# Designing a nanobody against the flagellar chaperone FliS

An arginine on a helix of FliS, a flagellar export chaperone from Rickettsiales, marks the site explored here, with a phenylalanine beside it and glutamates nearby. The binder is a nanobody of 122 residues. Every structure and effect on binding below is a model's estimate, presumably a sensible one, and none has been measured.

Target sequence, possibly a single domain: MNPLEKYKSTTAYTSSTQNQLIFIFDEILKLLYSAKKAMNEKNQESKFRILSRIIEVLYTLKMGVNQDFNQSSNQTIDIFYGATIYKLENINIKGEDPEELKPIIDAISEIRQALIKEVA

Starting nanobody: QVQLQESGGGLVQAGGSLRLSCAASGNTSSIYLSGWYRQAPGKERELVAGITSRGHTGYADSVKGRFTISRDNAKNTVYLQMNSLKPEDTAVYYCAVDVGGWTLDDDVSRYWGQGTQVTVSS

Predicted complex (target, then binder):
Amino acid sequence: MNPLEKYKSTTAYTSSTQNQLIFIFDEILKLLYSAKKAMNEKNQESKFRILSRIIEVLYTLKMGVNQDFNQSSNQTIDIFYGATIYKLENINIKGEDPEELKPIIDAISEIRQALIKEVA
Amino acid sequence: QVQLQESGGGLVQAGGSLRLSCAASGNTSSIYLSGWYRQAPGKERELVAGITSRGHTGYADSVKGRFTISRDNAKNTVYLQMNSLKPEDTAVYYCAVDVGGWTLDDDVSRYWGQGTQVTVSS
């Protein structure tokens, strides 16, 4: 079972869920760097494919936000996923500057680091 | 496994229109991206238009404003409406879909149609 499927099957916010999310964020970061490379190379096909995959993963994470957890925490991460999806959709449609991805990379990295500290 | 059946190609005069269809069958529930590609003689295959499972579209600059990609989920069919056709649009048009996969390591399965010829005469 791939990590995204494992995340979807988890109904409780646990250290196992947090570890799966850390791994998923690592994969998203790899995809974001690959998309940045595609944009540097003006490879529109690769850019469109890669950003569309990232958006799909983020949407799956957003749909998986557990309403049983602390509602304030769930609202914060839900808003983050939605805002990030919106930004990526705009870049996918009309973005030409690979540096538009840097704020998103930084934000995902910061959340990943916070998750790592929480598990530790 | 996904099978793709393209249709709607043919010969048309410049300024004319064609509508390509790509019907998907088999295990279609995991398709997250569909696209139309074309390959003219002596050229590399290029993305023409793509549509995500959520309905977001992308177009090559050369076809923006003239071509429209759309999807009918009930029929598992993707369409490419091609208007104001030019001789340089002459190519074999292929549909493709991406299934599953969420990682960089190419776990994504991509399936291709057989291709349909579009010829635009001047």

Residues are numbered sequentially along each chain, without an antibody numbering scheme. At the start, the target's arginine, R49, forms a salt bridge with binder D98, while the neighbouring F48 lies against binder L33 and L47. Each round is compared with the baseline, the best design up to that point.

## Round 1: T57I

What happens when T57 in the binder's CDR2 becomes isoleucine?

Prediction: The substitution is harmless but brings no gain. Threonine only grazes target F48 and I93, and isoleucine finds no lasting contact. Binder W102 also loses its packing against target E27. The baseline stays.

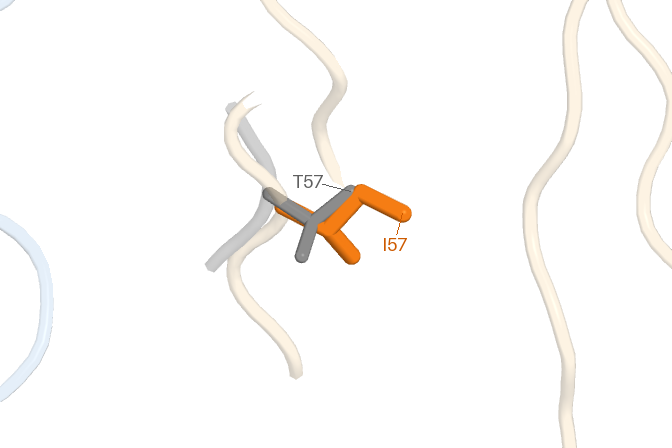
T57I, with no target residue near enough to draw; close-ups show old side chains in gray, new ones in orange and target residues in blue. Dashes in these pictures mark polar contacts in a single prediction; the text follows the consensus of the predictions, so the two can differ.

## Round 2: D98G and R110E

How does the binder fare with D98G and R110E in CDR3?

Prediction: It binds worse. In the baseline, D98 pairs with target R49, while R110 pairs with target E45 and lies against R49 despite their like charges. The variant cannot be placed reliably. Removing the side chains behind both salt bridges is a likely cause, though their shares cannot be separated. Neither substitution is kept.

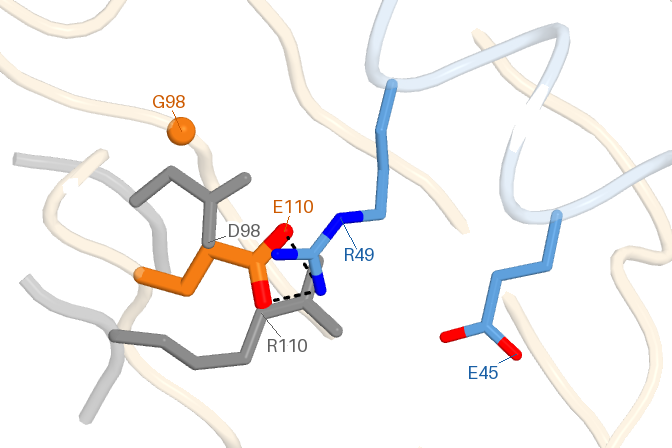
D98G and R110E with target E45 and R49.

## Round 3: D106I

What does isoleucine do in place of D106 in CDR3?

Prediction: The design binds better, and D106I enters the baseline. The aspartate has no stable partner, whereas I106 rests against target R49 and hydrogen bonds to it through the backbone. Binder D107 gains a salt bridge to R49 too. Shedding an unpaired acid may help this loop settle, although binder Y37 loses its hydrogen bond to target E45 and binder T103 leaves target E27.

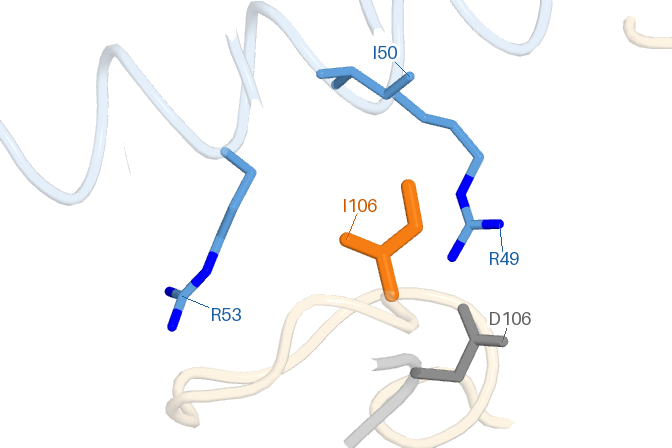
D106I with target R49, I50 and R53.

## Round 4: I51R and I106V

What follows from pairing I51R in CDR2 with I106V in CDR3?

Prediction: The pair is harmful and is dropped. The contacts do not explain it: R51 skims target F48 as isoleucine does, and V106 keeps the packing and backbone hydrogen bond with target R49. Position 51 usually faces into a nanobody's core, where a charge could be costly, but neither substitution is isolated here.

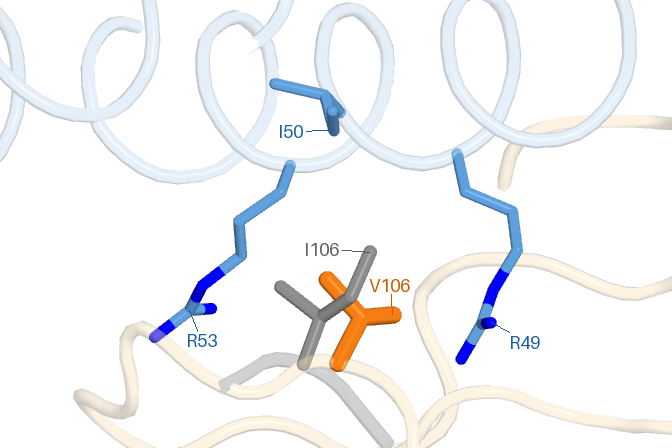
I106V with target R49, I50 and R53.

## Round 5: L33M and D98N

How do L33M in CDR1 and D98N in CDR3 affect binding?

Prediction: This design binds far worse and is set aside. Baseline L33 nestles against target F48, R49 and S52, and D98 pairs with R49. With a more flexible methionine and an uncharged asparagine, no dependable pose emerges. Disturbing both of these partners of R49 at once may be the reason.

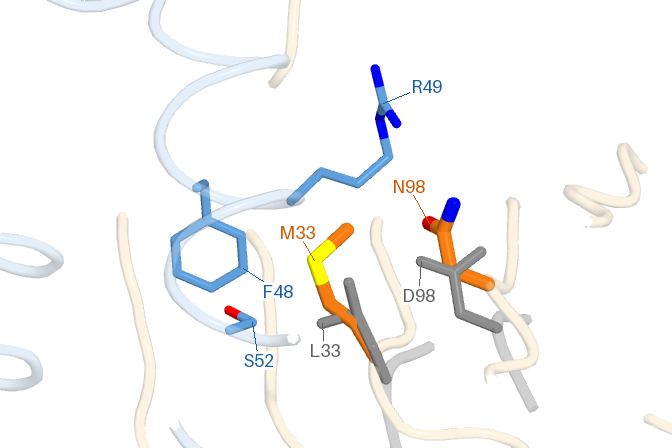
L33M and D98N with target F48, R49 and S52.

## Round 6: I51D and T52Y

What comes of I51D and T52Y, side by side in CDR2?

Prediction: Binding is worse, so the baseline holds. Threonine 52 only brushes target F48 and S52, while tyrosine packs against both and against target N92, to which it also hydrogen bonds. Binder S53 gains a hydrogen bond to target E56, and D51 loses isoleucine's faint touch on F48. The added contacts do not account for the decline. A charge at 51 is again a suspect, but the tyrosine cannot be cleared.

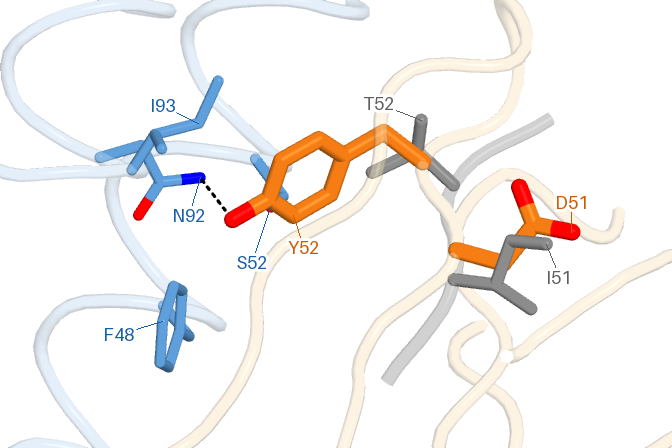
I51D and T52Y with target F48, S52, N92 and I93.

## Round 7: D98N

What does D98N in CDR3 do alone?

Prediction: It is harmful and is not kept. Asparagine has much the same shape as aspartate, yet the salt bridge to target R49 fades to a glancing contact, suggesting that the charge matters. Binder I106 loses its backbone hydrogen bond to R49 and binder R110 its packing there, though Y37 regains its bond to target E45. The decline is smaller than in round 5, so L33M probably adds to the harm in that pair.

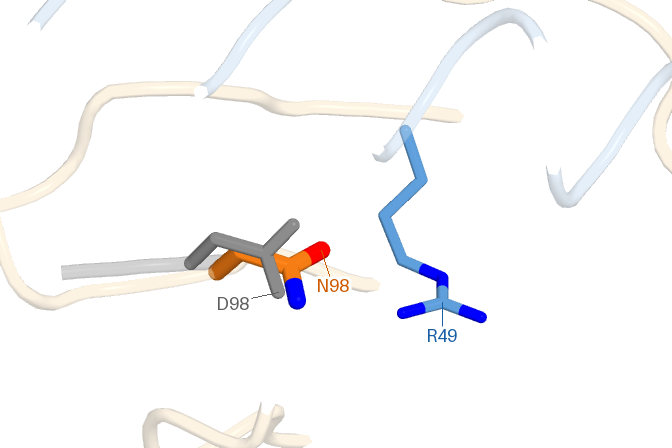
D98N with target R49.

## Round 8: Y32F

What is the effect of Y32F in CDR1?

Prediction: Binding is about the same. Phenylalanine covers target S52, R53 and E56 just as tyrosine does, so the hydroxyl appears dispensable. Binder Y37 gains its hydrogen bond to target E45, while binder G101 loses a backbone bond to R53. The baseline keeps Y32.

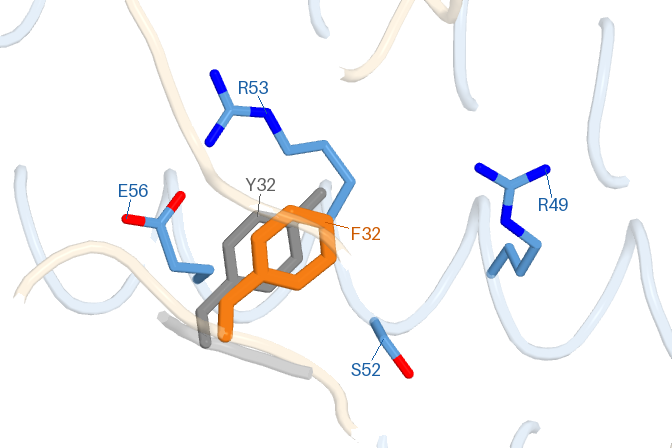
Y32F with target R49, S52, R53 and E56.

## Round 9: G58I

What if G58 in CDR2 becomes isoleucine?

Prediction: The substitution is helpful and joins the baseline. Glycine hardly reaches target F48, whereas isoleucine packs against it, plausibly filling a gap beside the hydrophobic ring. Binder T52 now leans on F48 as well, and Y37 recovers its hydrogen bond to target E45.

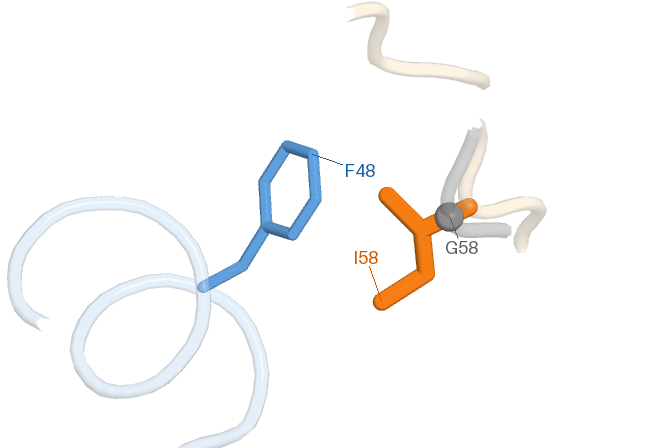
G58I with target F48.

## Round 10: I51V

How does valine compare with I51 in CDR2?

Prediction: I51V is harmless, with no advantage, and I51 stays. Both side chains make only marginal contact with target F48. Tolerance of a similar hydrophobic residue fits the idea that this position mainly supports the nanobody's fold.

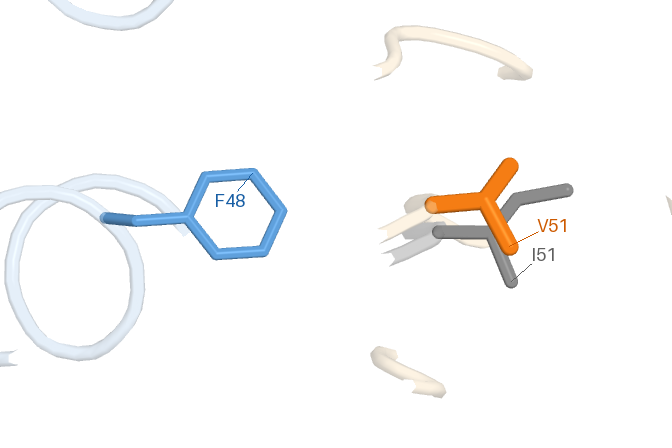
I51V with target F48.

## Round 11: L33I and I106T

What do L33I in CDR1 and I106T in CDR3 do together?

Prediction: Binding changes little, and neither is adopted. I33 retains leucine's packing on target F48 and R49 and adds S52. T106 gives up the backbone bond to R49 and the packing on R49 and I50, merely skirting target L31, S34 and R53. Binder D107 loses its salt bridge to R49. Either the substitutions offset each other or these CDR3 contacts matter less than round 3 suggests.

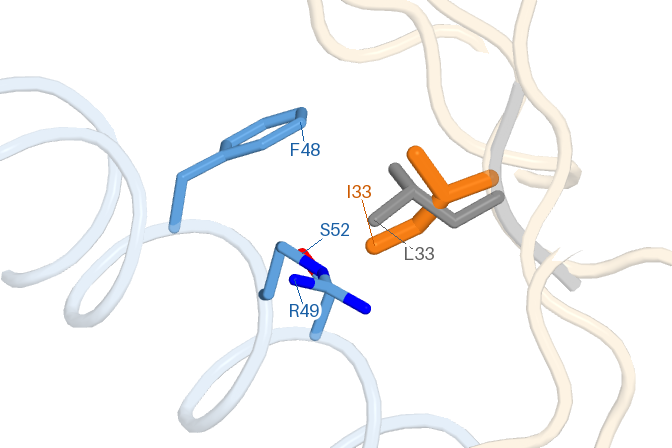
L33I with target F48, R49 and S52.

## Round 12: T52N and W102L

How does the design respond to T52N in CDR2 and W102L in CDR3?

Prediction: It binds better, and both pass into the baseline. N52 keeps threonine's packing on target F48 and adds packing and a hydrogen bond with target S52, a natural partner for an amide. Tryptophan's contacts with target N2, P3 and I24 disappear, leaving L102 just within reach of T60. Binder R54 gains packing on target I55. A snugger CDR2 could explain the gain, but the credit belongs to the pair.

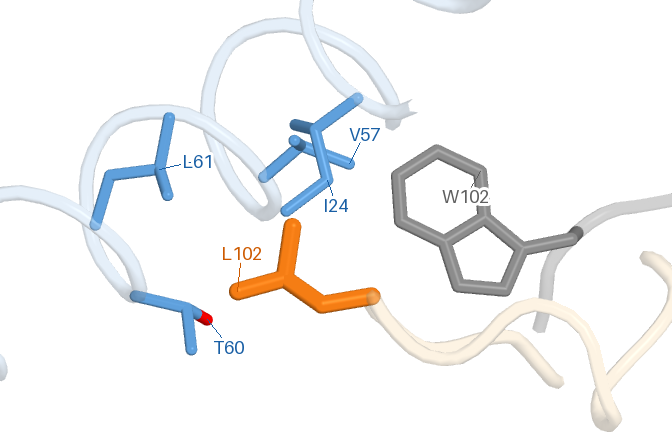
W102L with target I24, V57, T60 and L61, the old binder overlaid on the new pose.

## Round 13: G101D

What does aspartate do in place of G101 in CDR3?

Prediction: The effect is neutral, so G101 stays. The hydrogen bond to target R53 survives, as it runs through the backbone. D101 adds packing on target N2 and binder I106 gains contact with R53, without evident benefit.

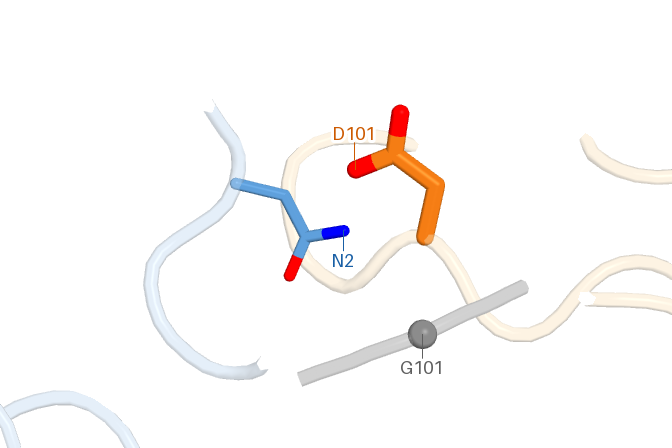
G101D with target N2.

## Round 14: G100L and T103L

What happens with G100L and T103L in CDR3?

Prediction: The design binds about as well as the baseline, which stands. G100 only grazes target R53, and T103 has no regular partner. In a shifted pose, L100 lies against target E56 and V57, L103 meets T60, and binder I106 gains a backbone hydrogen bond to R53. Rearranging the loop may cost as much as these contacts return.

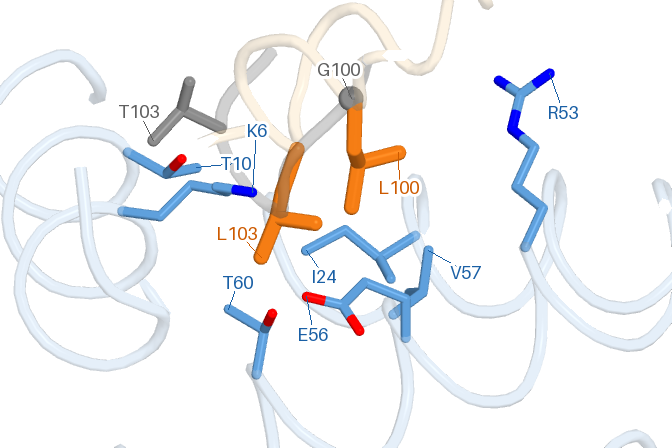
G100L and T103L with target residues including R53, E56, V57 and T60, the old binder overlaid on the new pose.

## Round 15: I58F

How does phenylalanine compare with I58 in CDR2?

Prediction: I58F binds worse, and isoleucine is retained. The ring keeps the contacts with target Q44 and F48 and extends to E45. However, binder Y37 loses both its packing and its hydrogen bond with E45, and binder N52 comes off F48, although binder L47 gains contact with target R49. The larger side chain seems to crowd its neighbours.

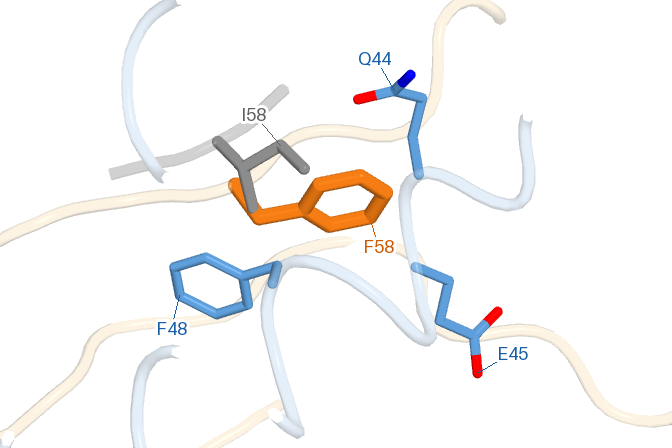
I58F with target Q44, E45 and F48.

## Round 16: T103L

What does T103L in CDR3 do by itself?

Prediction: It is harmless but no improvement, and is left out. Where threonine has no settled contact, leucine reaches target Y7. Binder I106 gains packing on target F23 and E27 and a backbone bond to R53. L103 has a different partner than in round 14, hinting at a mobile loop.

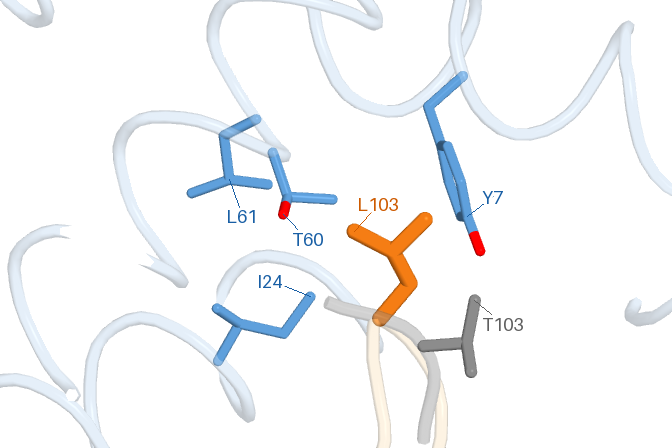
T103L with target Y7, I24, T60 and L61, the old binder overlaid on the new pose.

## Round 17: G100L

And what does G100L in CDR3 do by itself?

Prediction: Binding is essentially unchanged, so glycine remains. Leucine trades a light touch on target R53 for packing against E56, a charged residue that probably offers little hydrophobic reward.

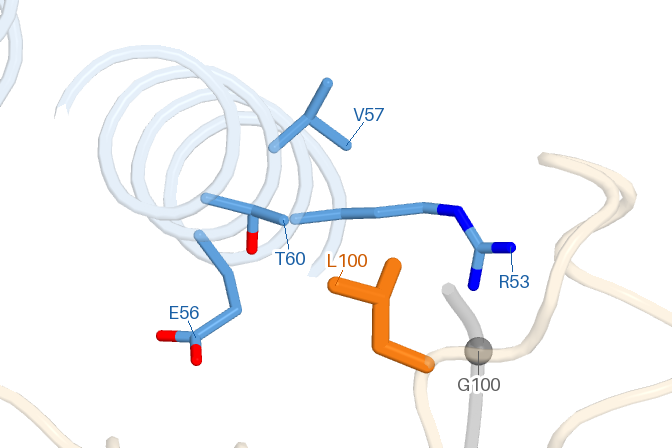
G100L with target R53, E56, V57 and T60.

## Round 18: S109A

What is the effect of S109A in CDR3?

Prediction: It makes no real difference and is not adopted. Neither serine nor alanine holds a contact with the target, so losing the hydroxyl breaks nothing at the interface.

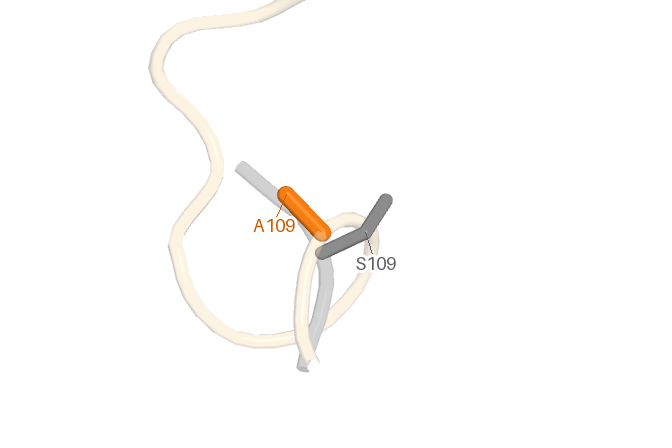
S109A, with no target residue near enough to draw.

## The final design

The best design is the baseline from round 12, carrying T52N, I58 from G58I, W102L and D106I. It is predicted to bind far better than the start, with a confidently modelled interface.

Final nanobody: QVQLQESGGGLVQAGGSLRLSCAASGNTSSIYLSGWYRQAPGKERELVAGINSRGHTIYADSVKGRFTISRDNAKNTVYLQMNSLKPEDTAVYYCAVDVGGLTLDIDVSRYWGQGTQVTVSS

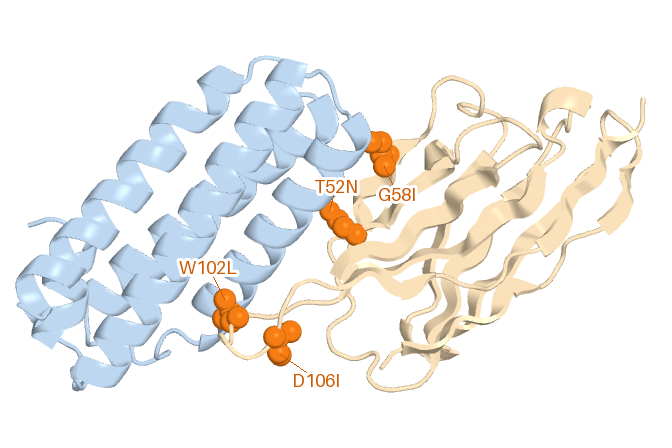
The final complex, with the target in pale blue, the binder in pale orange and side chains that differ from the start as orange spheres.

## What FliS wants from a binder

The predictions favor an acid at binder position 98 facing target R49, and moderately sized hydrophobic side chains at 33 and 58 around target F48. Binder N52 also meets F48 and hydrogen bonds to target S52, though its benefit is seen only together with W102L. Target E45 is held by binder Y37, L47 and R110.

Further along, an aromatic ring at binder position 32 covers target S52, R53 and E56, and the backbone of binder G101 bonds to R53. Binder S53 hydrogen bonds to E56, while binder R54 and H56 engage target E89, R54 through a salt bridge. Isoleucine is favored over aspartate at 106, although it is not among the final design's steady contacts.

The predictions argue against removing the charge at 98 or putting phenylalanine at 58. Charges at 51, methionine at 33 and glutamate at 110 call for caution, though each appears only in a pair. Extra contacts from positions 100, 101 and 103 bring no predicted gain, so the models favor a close fit around F48 and R49 over a wider reach.